# Reshaping an antibody Fv against the rhodanese domain of a tRNA sulfurtransferase

The starting design was an antibody Fv, a paired heavy and light variable domain, that had no convincingly modelled position on its target, the rhodanese domain of the tRNA sulfurtransferase from Edwardsiella ictaluri.

Target sequence: LAEGDVVLDIRAPDEQEAKPLQLADSEVICLPFYKLANAFGDLDQVRRYVLYCDRGVMSRLQALYLREQGYDNVRVYRP

Starting design: VH: EVKLVESGPELKKPGETVKISCKASGFTFTSFDINWVKQAPGKGLKWMGWIYAGLGIQTYADDFKGRFAFSLETSASTAYLQINNLKNEDTATYFCARINVNSNSFAYWGQGTTLTVSS VL: DIVMTQAPATLSVTPGDRVSLSCRASQSIGKYLYWYQQKSHESPRLLLKYASTLESGIPSRFSGSGSGSDFTLTINSVEPEDVGMYYCQNFRFERYTFGGGTKLEIK

Predicted complex (target, then binder):
Amino acid sequence: LAEGDVVLDIRAPDEQEAKPLQLADSEVICLPFYKLANAFGDLDQVRRYVLYCDRGVMSRLQALYLREQGYDNVRVYRP
Amino acid sequence: EVKLVESGPELKKPGETVKISCKASGFTFTSFDINWVKQAPGKGLKWMGWIYAGLGIQTYADDFKGRFAFSLETSASTAYLQINNLKNEDTATYFCARINVNSNSFAYWGQGTTLTVSS
Amino acid sequence: DIVMTQAPATLSVTPGDRVSLSCRASQSIGKYLYWYQQKSHESPRLLLKYASTLESGIPSRFSGSGSGSDFTLTINSVEPEDVGMYYCQNFRFERYTFGGGTKLEIK
């Protein structure tokens, strides 16, 4: 994670509630995976977003999709 | 300009059904939740839940799991709140609202629909 | 769900007074606390986001403080147009909770 990166917690709401994501030095926005493709363009595009889910599988799929759509400001969270 | 325009006032009797509309413009309807908020006369705001216009996925606050149903008419960029088996305590103003995704705050509100339920 | 408790329920003031409105969350919510103003017969208007960040177009006499579970909205010098209801609101896990509100009125 670089300074200024925003973590997107893309887990479903019930998963977020069961295992809350807490990062001391990072801004976290909750944006479930099923809303991500439609909403990503409305996020501040000067910022870089790092996708988080529990196993990384959904994060990698969503990052690939967003990159195919032309977004280069998206990364996958690596624990 | 983001706008949310709600249907007009409703006068109903207990046991009836009402359907309140919220017509959206100025944004891609399928990209956002439409939230519903109840405000009884002289009382505070109570969040009722949202419906995600992209997939129709819904979440209801605990107090609103039952007689309340959200729905959509995507071709008309319109969200609906239906209240079945109306009770006197349903007398309230009902707002629709949309968040700003960068802050998750309610930045955009409809003008409110006043519902009166009386015998 | 998180319970948001606001105090006082009603605050009667003279224009020019410095006033503070309290909002307490039933568990820690970090800085995910928002303040809204609702004037009579109007829709709510966002005043502050993330506990202390002023929304664009909101007068600088409004300020916010707090984190965790205790939050304060301060109006440095109350003006007559500030009459209305003030709500705090929490957002977590795609669920929203409003406080009960504080009514601000002029003596």

All structures and outcomes here were computed, and none was checked by experiment. Residues are numbered sequentially along each chain, not by an antibody scheme. Binder residues are labelled heavy or light, and the others belong to the target. Each variant was built on the baseline, the best design up to that point, and compared with it.

## Heavy Val101→Leu + heavy Asn104→Gln + light Glu94→Met

The first variant lengthened two side chains in CDR-H3 and removed a negative charge from CDR-L3. With the starting pose unresolved, the old residues had no assignable partners.

Predicted binding was stronger, and this variant became the baseline. The Fv now had a defined position. Heavy Leu101 lay against Ala39, and light Met94 against Pro13 and Cys30. Heavy Gln104 touched Ile29 and hydrogen-bonded to the backbone of Val28 and Cys30, along a target strand. Extra reach and a nonpolar side chain in a nonpolar spot probably helped, though no one change can take the credit.

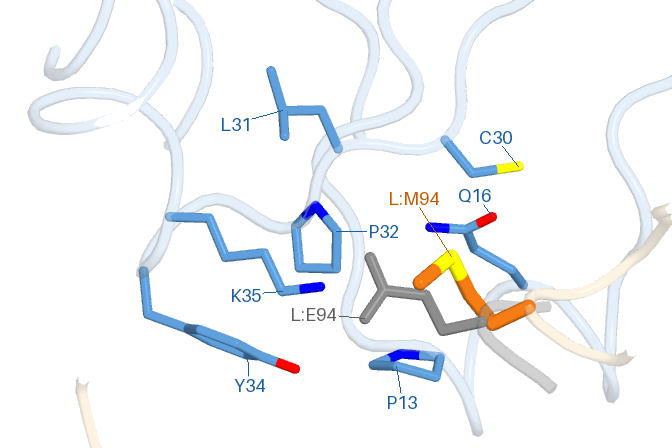
Light Glu94→Met near the target's Pro13, Cys30 and Pro32, with the old side chain in gray, the new one in orange and target residues in blue. These views use one predicted model apiece and draw its polar contacts as dashes; some don't hold up in repeat predictions, and the text doesn't count them.

## Heavy Leu55→Ile + light Arg92→Val + light Phe93→Lys

Heavy Leu55, in CDR-H2, rested on Tyr34. In CDR-L3, light Arg92 had no consistent partner, while light Phe93 covered Gln16, Glu17 and Pro20.

The result was a poorer predicted binder, and the baseline stood. The variant could not be placed reliably. Lysine might have paired with Glu17, but it is probably a poor substitute for a flat ring lying across a proline and the end of a helix.

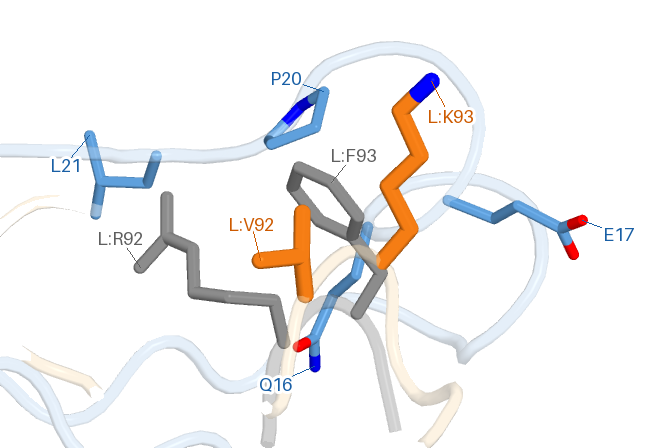
Light Phe93→Lys and light Arg92→Val beside Gln16, Glu17, Pro20 and Leu21.

## Heavy Ser31→Val + heavy Asp33→Gln + heavy Trp50→Phe

In CDR-H1, heavy Ser31 touched Asn38 and heavy Asp33 formed a salt bridge with Lys35. Heavy Trp50, in CDR-H2, leaned on Pro13.

These changes were predicted to be severely damaging and were dropped. No dependable pose remained. Neutral glutamine cannot form the salt bridge, which is a plausible cause, although the other two changes may have contributed.

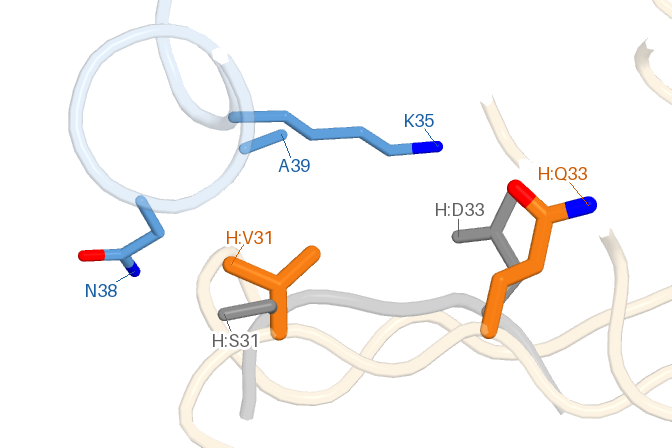
Heavy Ser31→Val and heavy Asp33→Gln near Lys35, Asn38 and Ala39, with the variant laid onto the earlier design's pose.

## Heavy Ile57→Val + heavy Asn102→Asp + light Arg95→Pro

Heavy Ile57 sat against Tyr34, and light Arg95 only grazed Glu17. Heavy Asn102, in CDR-H3, nestled against Leu43 and Asp44 and hydrogen-bonded to the backbone of Asp42 and Asp44.

By the model, this variant was far less likely to bind, so it was set aside. Its placement was uncertain. Aspartate keeps the shape of asparagine but cannot donate a side-chain hydrogen bond, and here it would bring a negative charge to an acidic loop. The proline could also have distorted CDR-L3.

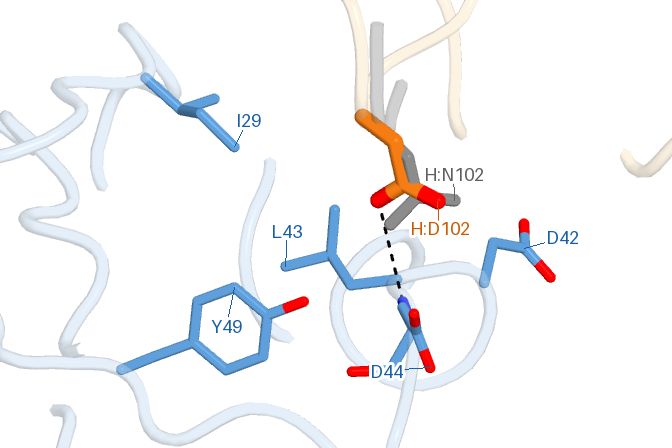
Heavy Asn102→Asp beside Asp42, Leu43 and Asp44.

## Heavy Asn102→Tyr + light Met94→Val

Here a large ring replaced heavy Asn102 at the Asp42–Asp44 loop, and a short, branched side chain replaced light Met94 on Pro13 and Cys30.

Predicted binding was much weaker, and neither change was kept. The model found no convincing arrangement. Tyrosine probably could not reproduce the small amide's backbone hydrogen bonds, and valine may have been too short to span both of the methionine's partners.

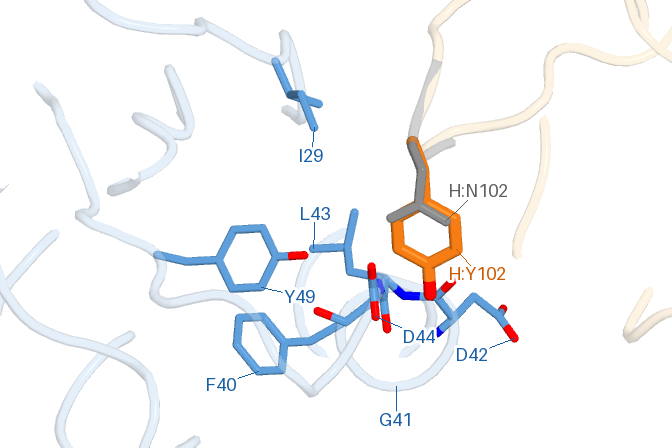
Heavy Asn102→Tyr near Asp42, Leu43, Asp44 and Tyr49, with the variant laid onto the earlier design's pose.

## Heavy Trp50→Gln + heavy Tyr52→Trp + light Arg95→Asn

Heavy Trp50 contacted Pro13, its CDR-H2 neighbor heavy Tyr52 lay over Tyr34 and Lys35, and light Arg95 just reached Glu17.

The combination was predicted to diminish binding, leaving the baseline in place. Heavy Trp52 kept both partners and added Asn38, but heavy Gln50 only brushed Lys35, and light Asn95 made no lasting contact. Heavy Leu55 also came off Tyr34, and light Phe91 off Cys30. The scattered losses in packing apparently outweighed the larger ring's gain.

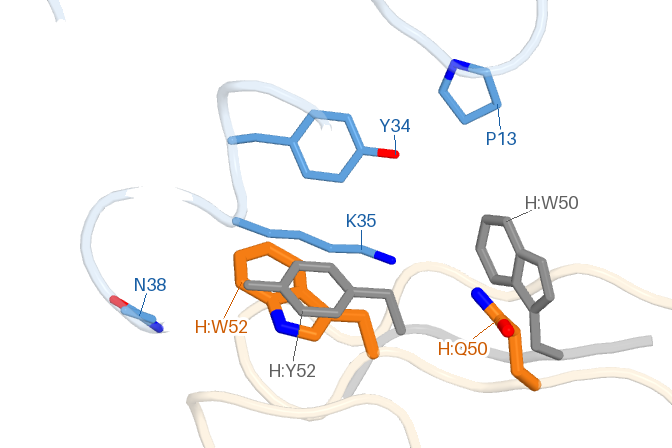
Heavy Tyr52→Trp and heavy Trp50→Gln with Pro13, Tyr34, Lys35 and Asn38.

## Heavy Leu55→Asp + light Tyr50→Ile + light Phe93→Ile

Heavy Leu55 touched Tyr34, light Tyr50 in CDR-L2 hydrogen-bonded to Glu27, and light Phe93 spread over Gln16, Glu17 and Pro20.

This was a much poorer predicted binder and went no further. With no trustworthy pose, the reasons can only be inferred: isoleucine has neither the hydroxyl of tyrosine nor the broad face of phenylalanine, and aspartate offers little to an aromatic ring.

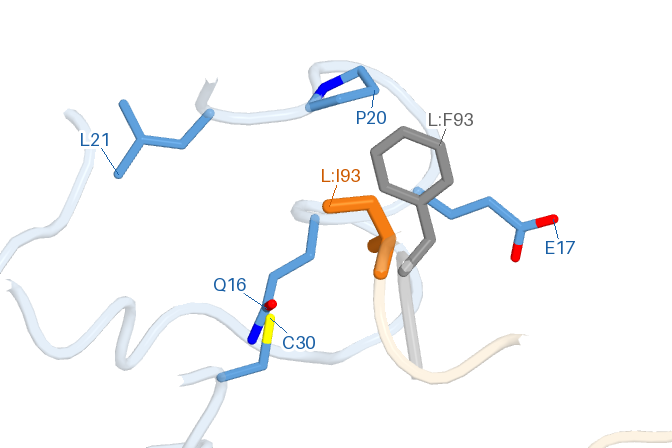
Light Phe93→Ile near Gln16, Glu17 and Pro20.

## Heavy Ser31→Met + heavy Tyr52→Arg + light Phe93→Gln

Heavy Ser31 lay next to Asn38, heavy Tyr52 against Tyr34 and Lys35, and light Phe93 on the patch around Pro20.

The model rated the variant far less likely to bind, and the baseline was retained. The Fv had no settled position. Two aromatic contacts were removed at once, and the arginine would have put a positive charge near Lys35, either of which could explain the result.

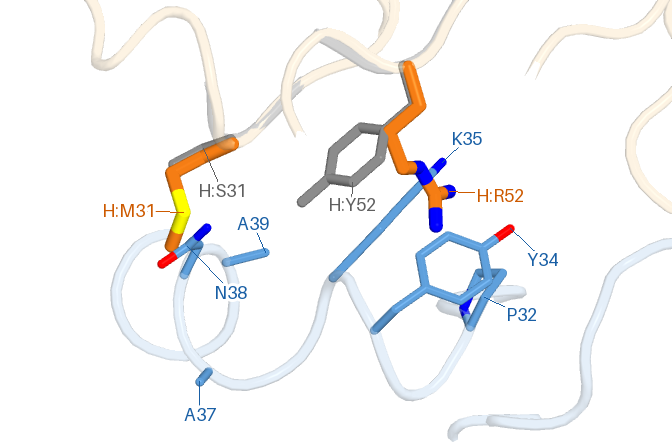
Heavy Tyr52→Arg and heavy Ser31→Met near Tyr34, Lys35 and Asn38, with the variant laid onto the earlier design's pose.

## Heavy Phe32→Tyr + heavy Asp33→Glu

These adjacent CDR-H1 residues had different partners: heavy Phe32 rested against Asp42, and heavy Asp33 paired with Lys35.

The changes were predicted to be advantageous and were carried into a new baseline. Heavy Tyr32 still rested on Asp42 and now hydrogen-bonded to it. Heavy Glu33 kept the salt bridge and also packed against Lys35. Each change preserved an interaction and added another, which likely explains their joint benefit.

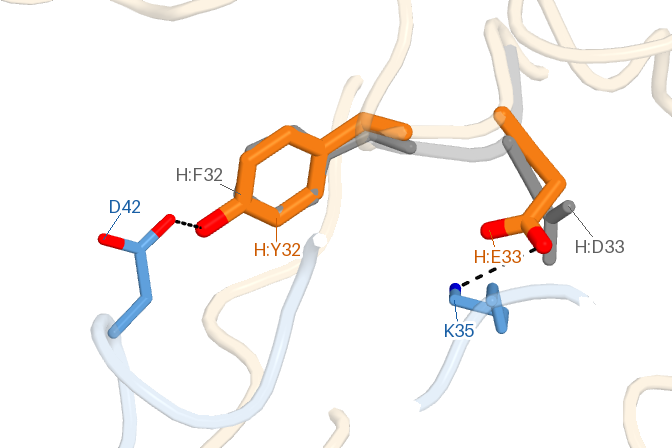
Heavy Asp33→Glu and heavy Phe32→Tyr with Lys35 and Asp42.

## Heavy Ser31→Asp + heavy Ser103→Asp + light Phe91→Pro

Heavy Ser31 touched Asn38, heavy Ser103 had no regular contact, and light Phe91 lay on Cys30.

Together the changes were predicted to boost binding, and all three entered the baseline. Heavy Asp31 touched Asn38 and Asp42, despite sharing the latter's charge. Neither heavy Asp103 nor light Pro91 consistently reached the target. Elsewhere, heavy Tyr52 gained a hydrogen bond to Asn38 and heavy Leu101 extended its packing to Asp42 and Leu43, while heavy Gln104 lost its bond to Val28.

The changed residues' own contacts do not readily explain the gain. The loops may have settled closer to the helical stretch from Asn38 to Asp42.

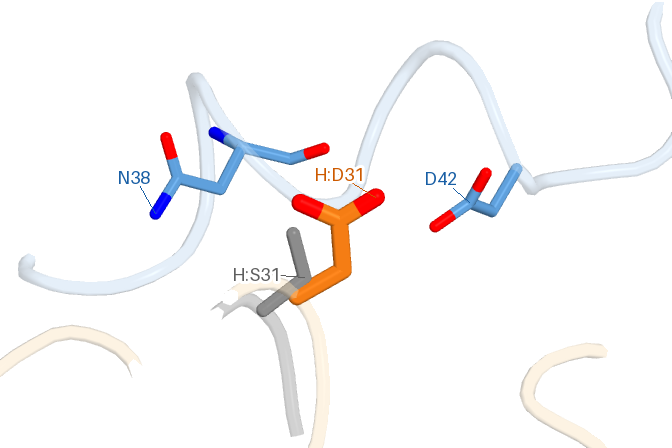
Heavy Ser31→Asp beside Asn38 and Asp42.

## Heavy Glu33→Asp + light Phe93→Gln

Heavy Glu33, which both packed on Lys35 and formed a salt bridge with it, was returned to aspartate. Light Phe93 had been covering Gln16, Glu17 and Pro20.

Predicted binding fell sharply, and the baseline did not change. The salt bridge survived without the packing, and light Gln93 touched Glu17 and Pro20 but not Gln16. Light Met94 left Pro13, light Tyr50 stopped packing on Glu27, and light Asp1 came near the similarly charged Glu17. Heavy Trp50 picked up Pro13 and light Tyr32 bonded to the Ser26 backbone, but these gains seemingly could not offset a looser fit.

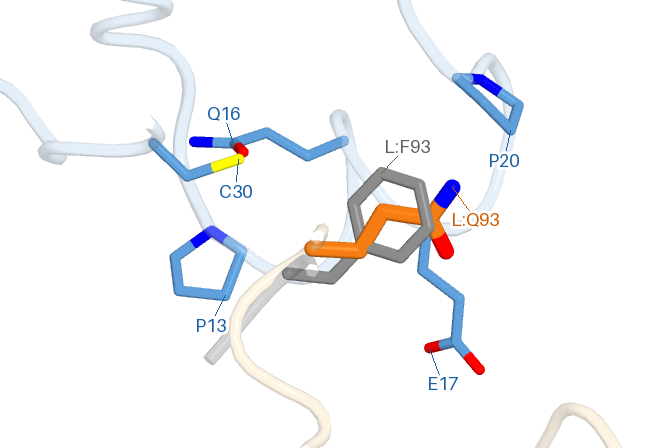
Light Phe93→Gln with Gln16, Glu17 and Pro20.

## Heavy Glu33→Tyr + heavy Tyr52→Lys

Both old residues engaged Lys35. Heavy Glu33 supplied the opposite charge, and heavy Tyr52 packed there and on Tyr34 while hydrogen-bonding to Asn38.

The pair was predicted to be highly damaging and was rejected. The Fv moved to a different pose, with heavy Tyr33 hydrogen-bonded to Glu27 and Arg47, and heavy Lys52 making only glancing contact with Glu27. Removing an acid and adding a base probably made the original site around Lys35 unfavorable.

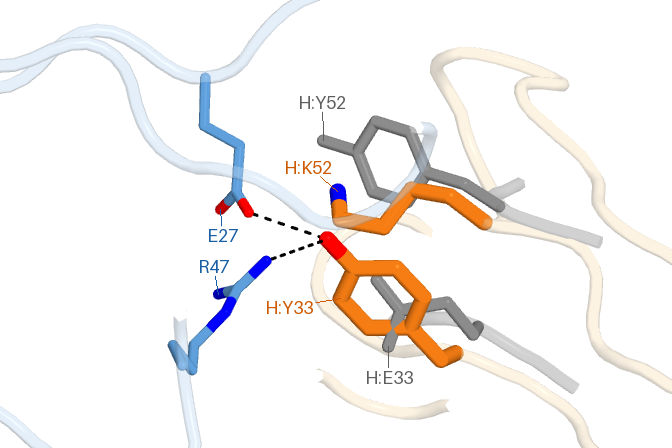
Heavy Glu33→Tyr and heavy Tyr52→Lys near Glu27 and Arg47, with the old binder laid onto the new pose.

## Heavy Asp31→Gln + heavy Leu101→Tyr + light Tyr32→His

Heavy Asp31 contacted Asn38 and Asp42, and heavy Leu101 fitted against Ala39, Asp42 and Leu43. Light Tyr32, in CDR-L1, hydrogen-bonded to the Val28 backbone.

A much poorer predicted binder resulted, so the baseline held. The pose changed, taking heavy Gln31 to Asp14 and leaving light His32 without a stable partner. Heavy Tyr101 packed on Pro13, Glu17 and Pro32 and hydrogen-bonded to Lys35 and, through its own backbone, to Glu17. The ring may have been too large for the leucine's site, and its new contacts apparently did not make up for the interface left behind.

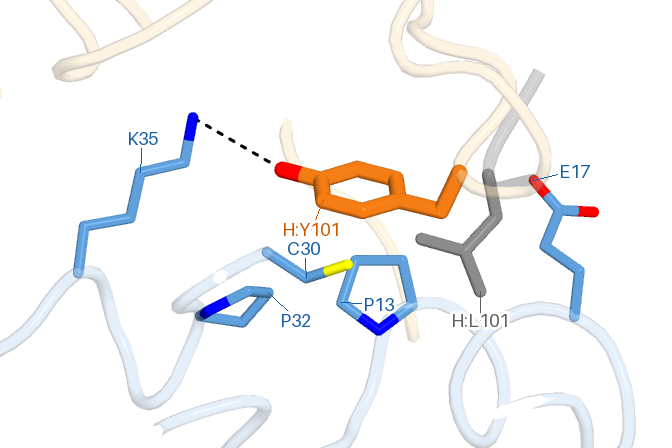
Heavy Leu101→Tyr near Pro13, Glu17, Pro32 and Lys35, with the old binder laid onto the new pose.

## Heavy Leu55→Trp + heavy Asn102→Thr + light Phe93→Gly

Heavy Leu55 by now only skimmed Tyr34. Heavy Asn102 lay against Leu43 and Asp44 and bonded to the Asp44 backbone, and light Phe93 still covered Gln16, Glu17 and Pro20.

The changes were predicted to diminish binding greatly, and none was adopted. No credible pose emerged. Glycine removes the ring's packing entirely, and threonine probably lacks the reach and geometry of the asparagine amide.

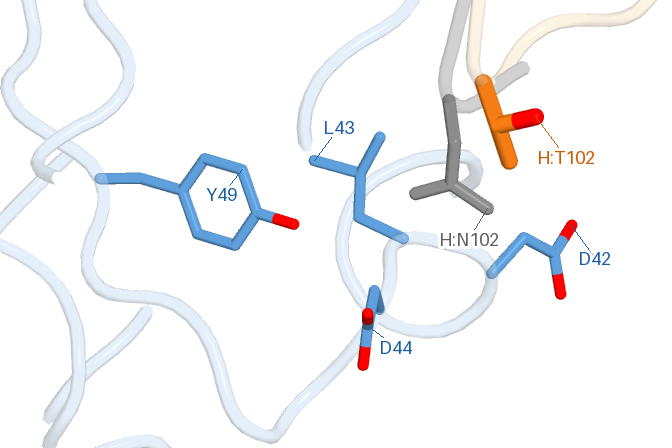
Heavy Asn102→Thr near Asp42, Leu43, Asp44 and Tyr49.

## Heavy Asp31→Ser + light Tyr32→Lys

Heavy Asp31, touching Asn38 and the like-charged Asp42, was returned to serine. Light Tyr32 had been hydrogen-bonding to the Val28 backbone.

Predicted binding was weaker, and the baseline stayed. Heavy Ser31 touched Asn38 and bonded to its backbone, and light Lys32 preserved the bond to Val28. However, light Tyr50 lost its packing on Glu27, and light Arg92 lost a hydrogen bond to the Leu21 backbone. The tyrosine ring may have supported those neighbors, though the paired changes leave the cause open.

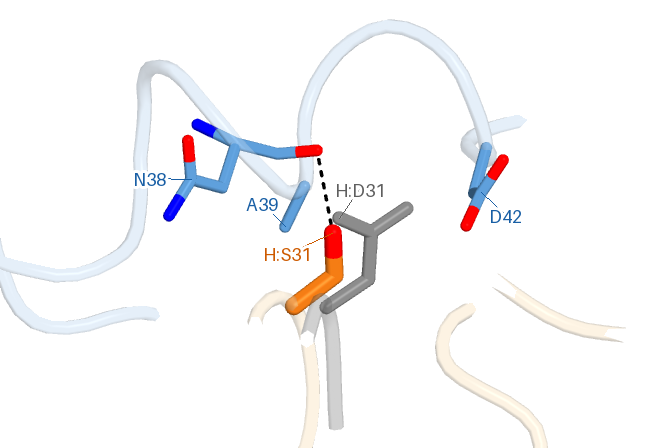
Heavy Asp31→Ser beside Asn38, Ala39 and Asp42.

## The best design

The best design was the baseline established by heavy Ser31→Asp + heavy Ser103→Asp + light Phe91→Pro. It also carried heavy Tyr32, Glu33, Leu101 and Gln104, and light Met94. It was a far better predicted binder than the start, although confidence in its modelled interface was only moderate.

Final design: VH: EVKLVESGPELKKPGETVKISCKASGFTFTDYEINWVKQAPGKGLKWMGWIYAGLGIQTYADDFKGRFAFSLETSASTAYLQINNLKNEDTATYFCARINLNDQSFAYWGQGTTLTVSS VL: DIVMTQAPATLSVTPGDRVSLSCRASQSIGKYLYWYQQKSHESPRLLLKYASTLESGIPSRFSGSGSGSDFTLTINSVEPEDVGMYYCQNPRFMRYTFGGGTKLEIK

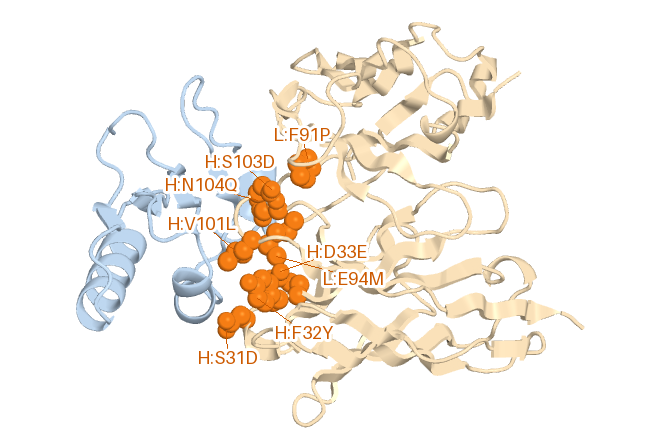
The whole final complex, with the target in pale blue, the binder in pale orange and side chains that differ from the start as orange spheres.

## What this target wants from a binder

Because changes always came in groups, these preferences are inferred from patterns across variants.

Around Tyr34 and Lys35, the predictions favored an acid at heavy 33, preferably glutamate, an aromatic ring at heavy 52, and nonpolar support from heavy Ile57. Along Ala39 to Asp44, they favored tyrosine at heavy 32 to bond with Asp42, leucine at heavy 101 for packing, and asparagine at heavy 102 to engage the backbone. Heavy Asp31 belonged to the best design despite its closeness to Asp42, but its own contribution was unresolved.

Along the Glu27–Cys30 stretch, the favored side chains were hydrogen-bond donors: heavy Gln104 and light Tyr32 for the backbone, and light Tyr50 for Glu27. Light Arg92 similarly reached the Leu21 backbone. The proline-bearing surface suited nonpolar residues, with light Phe93 over Gln16, Glu17 and Pro20, and light Met94 against Pro13, Cys30 and Pro32.

The predictions argued against removing the acid that faces Lys35, placing a positive charge at heavy 52, or putting a bulky ring at heavy 101. Every variant that replaced heavy Asn102 or light Phe93 was also a poorer predicted binder. Variants that moved the Fv to another pose made new contacts but fared much worse, so the model favored keeping this footprint and refining the side chains within it.